Student: The target is the general stress protein FMN-binding split barrel domain-containing protein from Polyangiaceae.

Its sequence is: MSELHALLREFDTAMLVTMTPEGLMRGRPMEIQEPAELMDCDLWFVTEDEAAKTGEIAREHQVAVCCYRPRDRAYISISARATIERNEEKIRSLWKPSWKAWLPAGPTHPHAALLKLYVERAEYWEPEGGRLRVLYEKAKALVQRRSAEDKLNPPKHI

The starting minibinder is: MLSLLALAALAAMLAFPGNAEVEMKPSSSGSSSSKDKDKDKDGWVKLTLIREDTGETREVWVRLN

Predicted complex (target, then binder):
């Protein structure tokens, strides 16, 4: 996780992708917030709670984030679960002027919320080598699968 | 390698500079020109990308594995 956070500081632009109830994917620019300021998630954003207006994200928790750095055409791809947390106190205490792009009414913007992400997999891509590098992968599902395979493949000494 | 959501995000950022809001949907069939026929069998998906503010549309191929 710390490698992912360190690398993300080198990217200015992020697109968050969600799925509508109709099965469409929608992407929008978002600003990744400093991970040290909110320790109960892996990544976080400020946003309007679209579920209160449209009901979209309240139904589904799987999201993707893509970061692109035009300078060297590098990419980060993140698969994560997301939750919405309404917390007016934290939003006021953490408030930054740049957040007006998403919350124009300021720290008391209606339906202001924290979008908290729990990363499942993060990958880094470079165009020069065409190489994929896995920055993070949640081990719980992989550990369970390997444990099942170990029980099914006990001896490999032959 | 990447989830469909992650690949869609990457495609949208490459197709529409300026980070506009983008609607993305799978095209129904992968029927394409003869040069793209191998992609349909190798797990490629065709996506239609729509820039919300202009209606500009792009089609891209992404690989799910």

Tutor: Every structure and binding change here is a computational prediction rather than an experimental observation.

Student: What do the binder substitutions M1I and M24L do?

Tutor: Computed binding goes down. Position 1 lies in a loop and position 24 in the first strand, but neither this mutant nor the start can be placed reliably on the target, so contacts offer no explanation. The start remains the parent sequence, on which each mutant is built until one improves on it.

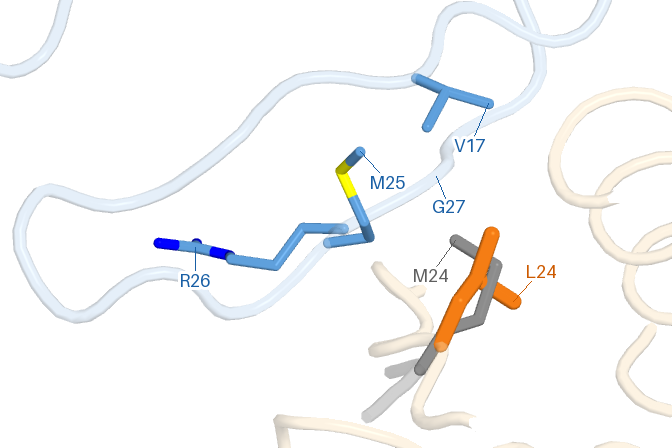
M24L is shown with target Val17, Met25, Arg26 and Gly27, with the old side chain gray, the new one orange and target residues blue. Here and below, any dashes link polar atoms that lie close in one sampled model; some don't hold up in repeat predictions, and the text doesn't count them.

Student: What about L10M in the first helix, with V22G in the strand?

Tutor: This mutant is predicted to bind worse. Glycine generally destabilizes strands, which might contribute, but there is still no dependable binding geometry.

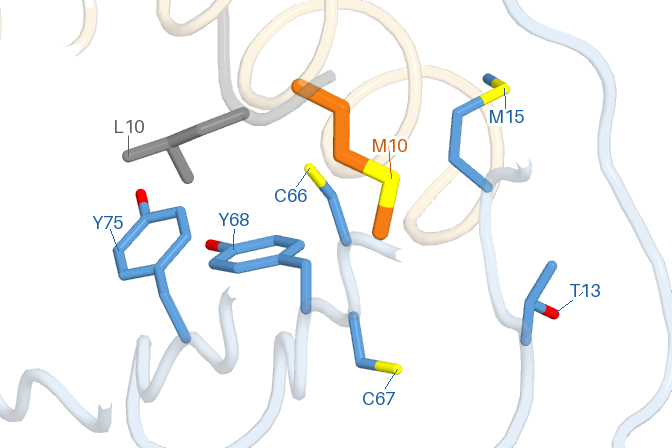
L10M is shown with target Thr13, Met15, Cys66, Cys67, Tyr68 and Tyr75.

Student: And M24D alone?

Tutor: Predicted affinity falls. A short, charged side chain replaces a flexible, nonpolar one in the strand, though what it faces is uncertain.

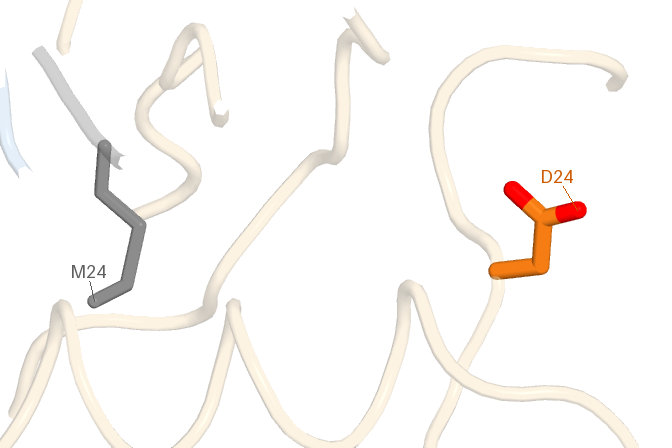
M24D is shown with the old binder overlaid on the new pose and no target residue near enough to draw.

Student: What happens with L5E?

Tutor: Computed binding goes down. The helix trades a hydrophobic side chain for an acidic one, but with the binder's placement unresolved, no particular contact can be blamed.

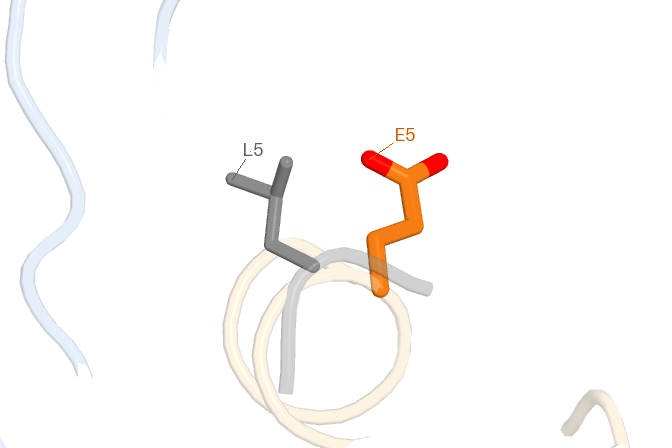
L5E is shown with the old binder overlaid on the new pose and no target residue within drawing range.

Student: How about M1Y with A8L?

Tutor: The pair is predicted to bind worse. It adds bulk at the chain's tip and in the helix, without yielding a complex reliable enough to interpret.

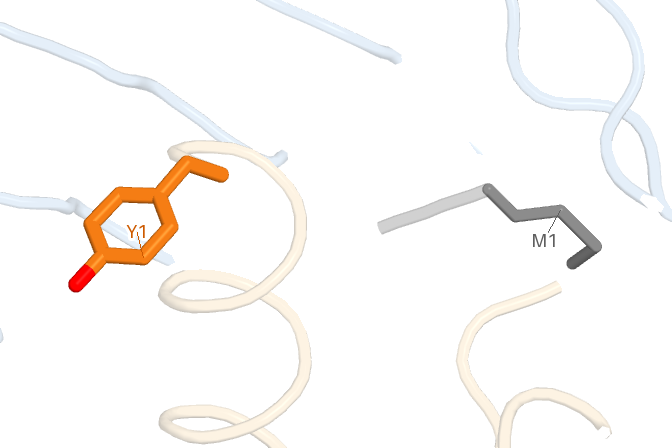
M1Y is shown with the old binder superimposed on the new pose and no target residue close enough to include.

Student: What do L4V, A6K and A20V do together?

Tutor: Predicted affinity falls, so the parent sequence is still the start. The first two alter the helix and the third a loop. Valine suits helices less well than leucine does, but no trustworthy contacts explain the result.

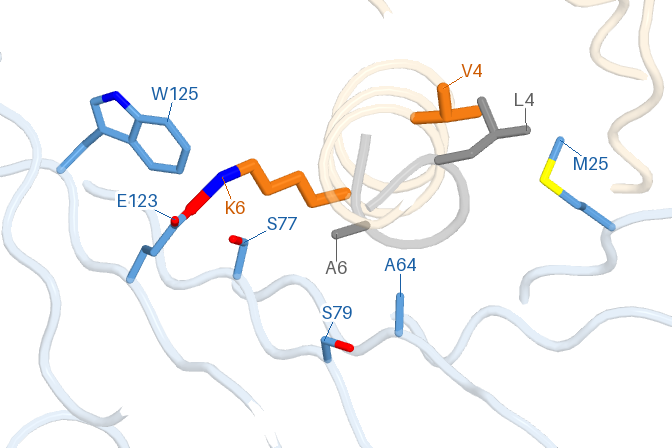
A6K and L4V are shown with target Met25, Ala64, Ser77, Ser79, Glu123 and Trp125.

Student: What about E21V and E23Y?

Tutor: Computed binding goes up, and the binder now has a well-defined position. Its loop residue Val21 rests against target Arg26 and Arg28, while its strand residue Tyr23 lies against target Arg26 and hydrogen-bonds to it. Glutamate might seem arginine's natural partner, but arginine also offers a hydrocarbon stem and a flat end, which probably suit these replacements. Both substitutions enter the parent sequence, with their separate contributions unknown.

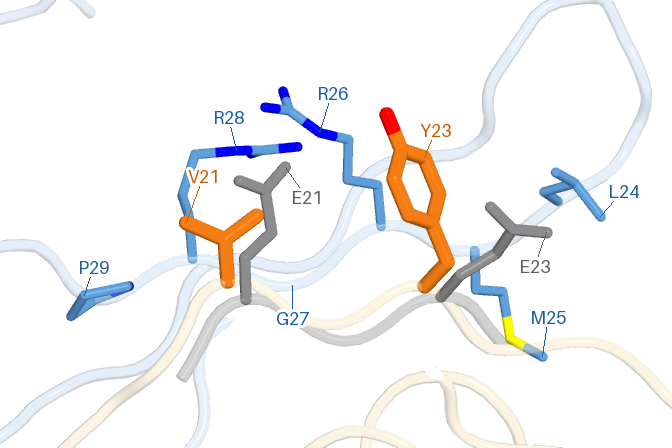
E21V and E23Y are shown with the target stretch from Leu24 to Pro29.

Student: What does L5M do?

Tutor: Predicted affinity rises, and Met5 is kept. In the binder's helix, Leu5 touches target Val17, Met25 and Ala64. Methionine retains those and also reaches target Thr18 and Val63. Its longer, unbranched chain probably follows this largely nonpolar strand surface more closely.

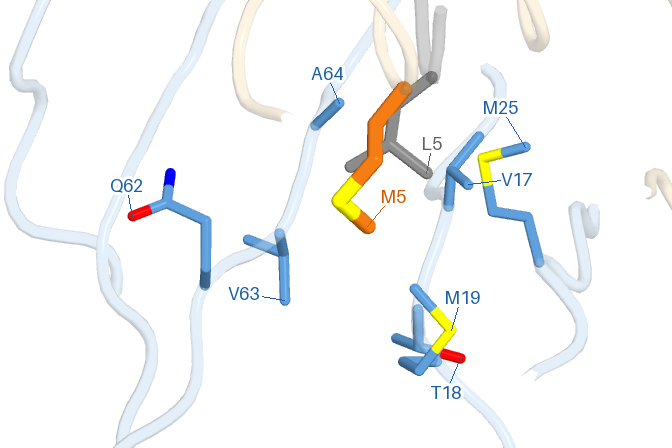
L5M is shown with target Val17, Thr18, Met19, Met25, Gln62, Val63 and Ala64.

Student: And A9L with Y23E?

Tutor: Computed binding goes down sharply, and the binder's placement becomes uncertain. In the parent sequence, helix residue Ala9 sits against target Met15 and Cys66, and Tyr23 against target Leu24 and Arg26. Leucine may crowd the first site, or glutamate may forfeit the ring's packing at the second.

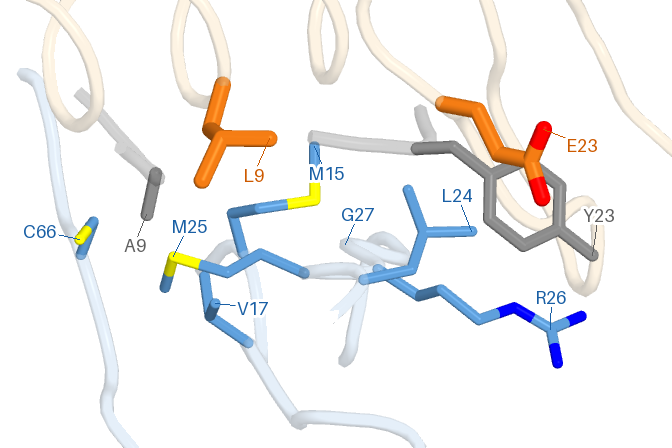
A9L and Y23E are shown with target residues including Met15, Leu24, Arg26 and Cys66.

Student: How does the mutant with N19W, Y23W and P26W fare?

Tutor: It is predicted to bind far worse, with no reliable arrangement. Beforehand, binder loop residue Asn19 meets target Pro29, binder Tyr23 meets target Leu24 and Arg26, and binder strand residue Pro26 grazes target Met25. Tryptophan could be too bulky at any of these sites.

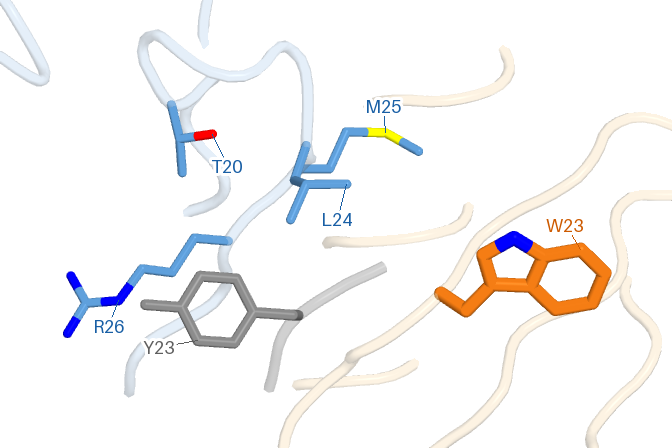
Y23W is shown on the earlier design's pose, with target Thr20, Leu24, Met25 and Arg26.

Student: What about L2H, A6Y and M24T?

Tutor: Predicted affinity falls steeply, and the complex is no longer well defined. The parent sequence has loop residue Leu2 against target Gln62 and Ser79, and Ala6 just reaching target Ala64, Cys66 and Ser77. Its Met24 contacts target Val17, Met25 and Arg26, with a backbone hydrogen bond to that Met25. Crowding by tyrosine and lost reach with threonine are both plausible causes.

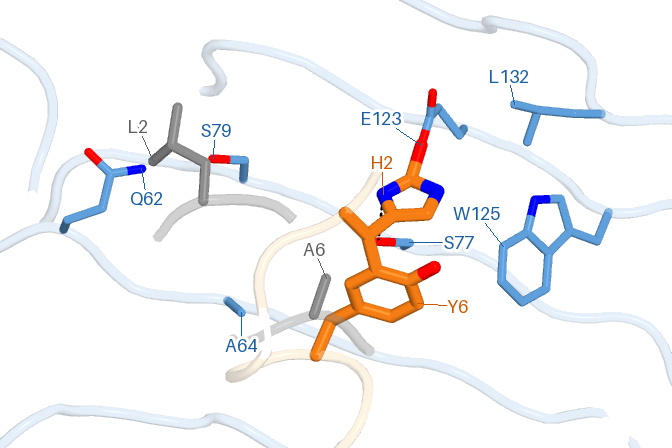
A6Y and L2H are shown with target residues including Gln62, Ala64, Ser77 and Ser79.

Student: What does M24F do by itself?

Tutor: Computed binding goes down. Phenylalanine keeps the backbone hydrogen bond and the packing with target Met25 and Arg26, but loses target Val17. Elsewhere, binder Leu2 shifts from target Ser79 to Glu123, and binder Met13 gains target Thr13. The rigid ring apparently fits less well than flexible methionine.

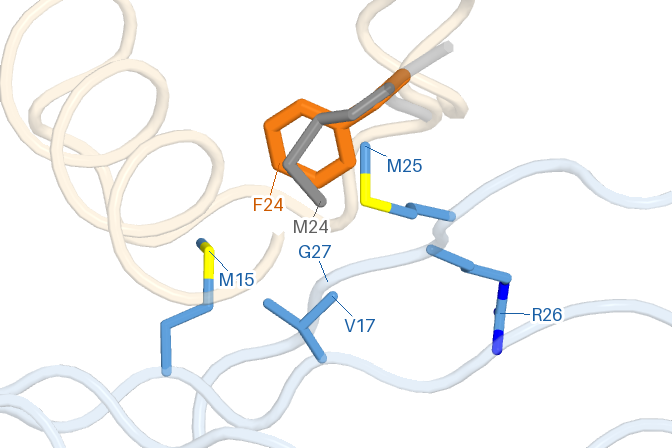
M24F is shown with target Met15, Val17, Met25, Arg26 and Gly27.

Student: And S3I, A8K and N19L?

Tutor: This mutant is predicted to bind much worse and cannot be placed with confidence. In the parent sequence, loop residue Ser3 has no consistent partner, Ala8 lies against target Met25, and Asn19 against target Pro29. A long, charged lysine may disrupt alanine's nonpolar contact, though the other substitutions could also be responsible.

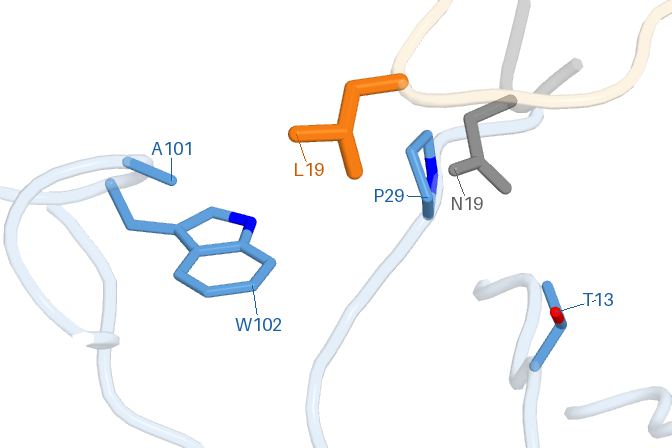
N19L is shown with target Thr13, Pro29, Ala101 and Trp102.

Student: What happens with L14F, M24Y and E52W?

Tutor: Predicted affinity falls a long way, leaving no dependable geometry. Before the change, binder helix residue Leu14 touches target Tyr68, binder Met24 reaches target Val17, and binder loop residue Glu52 forms a salt bridge with target Arg26. Tryptophan cannot replace that charge pairing, and any of the new rings might fit poorly.

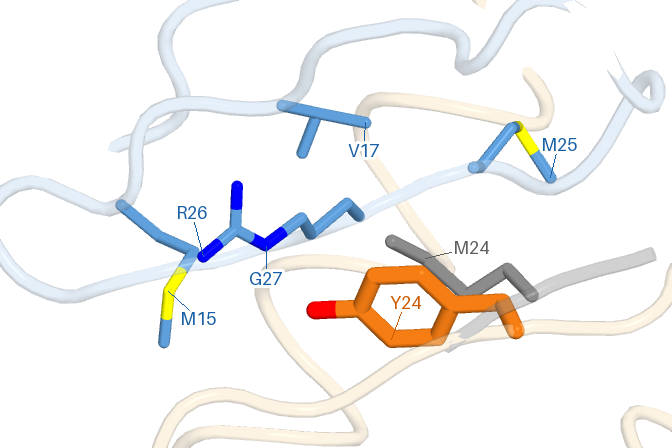
M24Y is shown with target Met15, Val17, Met25, Arg26 and Gly27.

Student: What about M24L, this time alone?

Tutor: Computed binding goes down, so Met24 stays. Like phenylalanine, leucine preserves the backbone bond and the contacts with target Met25 and Arg26 but misses target Val17. Binder Ala12 also loses target Met15. This suggests that methionine's shape matters here, beyond its being hydrophobic.

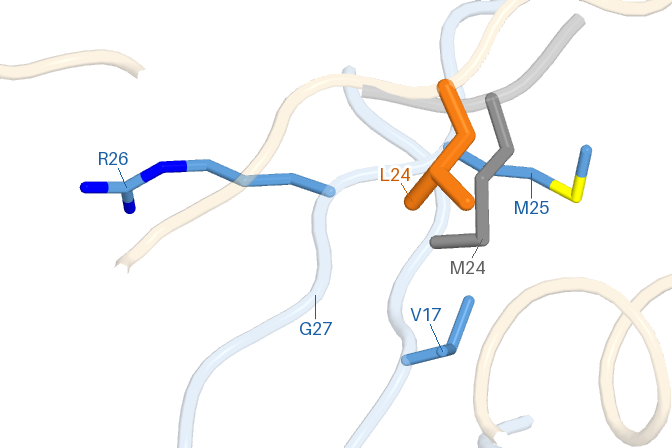
M24L is shown with target Val17, Met25, Arg26 and Gly27.

Student: And V22F?

Tutor: It is predicted to bind far worse. Binder Val22 makes a backbone hydrogen bond with target Gly27, pairing strand with strand, whereas the mutant has no clear placement. Phenylalanine has the same backbone groups, so its bulk presumably hinders that pairing.

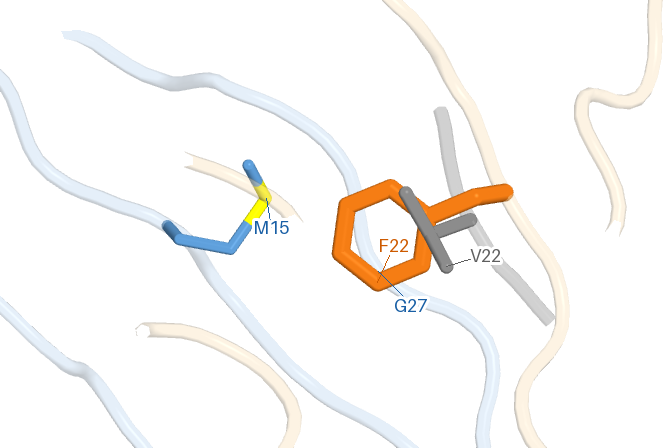
V22F is shown with target Met15 and Gly27.

Student: What does M1S do?

Tutor: Predicted affinity rises, and Ser1 joins the parent sequence. Binder Met1 only brushes target Met19, and serine makes no lasting contact, so the interface does not explain the gain.

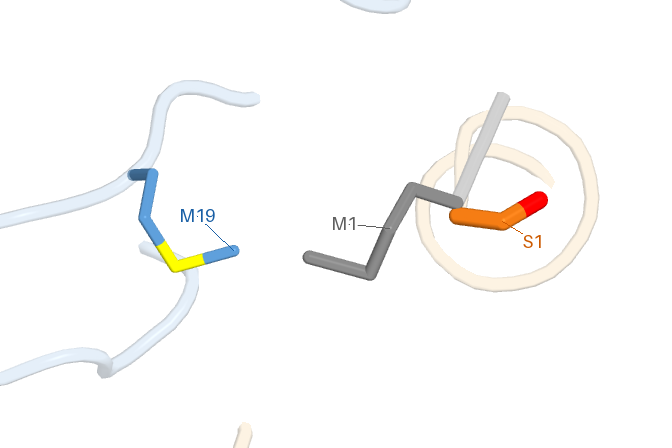
M1S is shown with target Met19.

Student: How about L2T, A9G and L14S?

Tutor: Computed binding goes up, and all three are carried forward. Where binder Leu2 lies against target Ser79, Thr2 hydrogen-bonds to target Glu123 and nestles against it and Trp125. Binder Gly9 only skims target Met15, Val17 and Cys66, and position 14 gives up target Tyr68 for a faint touch on Tyr75.

Meanwhile, binder Met5, Leu7 and Leu10 gain target Gln62, Trp125 and Ser77 respectively, while binder Leu10 and Pro26 lose target Tyr68 and Met25 respectively. Smaller side chains may let the helix settle differently, helped by threonine's hydroxyl, but no single substitution can take the credit.

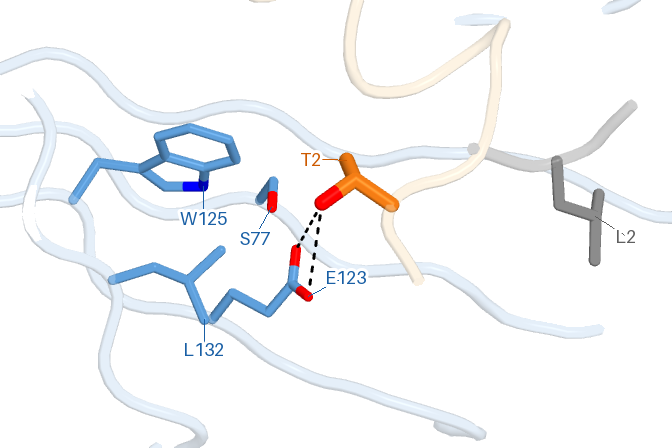
L2T is shown with the old binder overlaid on the new pose, beside target Ser77, Glu123, Trp125 and Leu132.

Student: What about A6F with A20G?

Tutor: Predicted affinity falls sharply, and neither is kept. Binder Ala6 lightly touches target Ala64, Cys66, Ser77 and Ser79, whereas Phe6 presses on Cys66 and Ser77. Binder Gly20 still grazes target Gly27 through Pro29, but no longer Met15.

Binder Thr2 loses its hydrogen bond to target Glu123 and picks up Ser79, binder Met5 trades target Gln62 for Met19, and binder Leu7 loses target Trp125. The ring may push the helix out of position, although glycine could also loosen the loop.

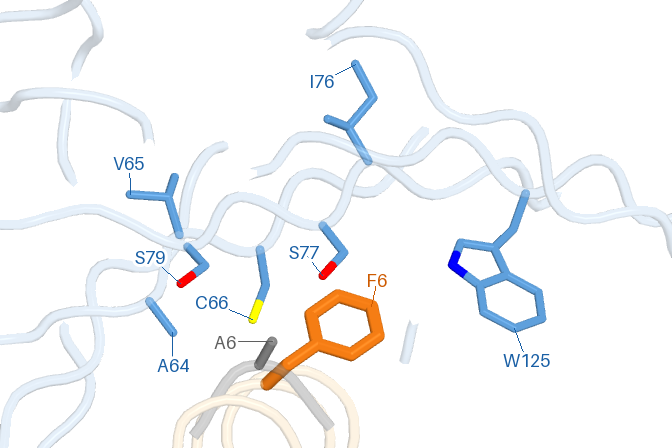
A6F is shown with target residues including Ala64, Cys66, Ser77, Ser79 and Trp125.

Student: Which design comes out best overall?

Tutor: The one carrying M1S, L2T, L5M, A9G, L14S, E21V and E23Y. It is predicted to bind far better than the start, with a confidently modelled interface.

Its sequence is: STSLMALAGLAAMSAFPGNAVVYMKPSSSGSSSSKDKDKDKDGWVKLTLIREDTGETREVWVRLN

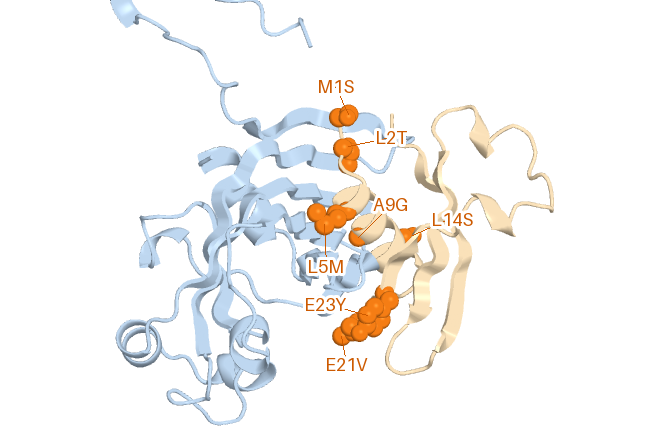
The final complex is shown with the target pale blue, the binder pale orange and side chains that differ from the start as orange spheres.

Student: So what does this target want from a binder?

Tutor: The predictions favor a paired strand beside a largely nonpolar helix. In the strand, binder Val22 and Met24 make backbone hydrogen bonds to target Gly27 and Met25, and methionine reaches target Val17 where leucine and phenylalanine do not. Around target Arg26, they favor binder Val21 and Tyr23 over a pair of glutamates, with binder Glu52 supplying the salt bridge.

Along the helix, they favor flexible methionine at position 5, against target Val17 and Met25. Binder Leu7 and Leu10 cover target Trp125, and binder Met13 covers target Met15 and Cys66 through Tyr68. Just before the helix, small, polar Thr2 offers a hydrogen bond to target Glu123.

They disfavor phenylalanine at binder position 22 and every replacement tried for Met24. Large side chains at binder positions 6, 8 and 9 also look best avoided, though that evidence comes only from combined substitutions.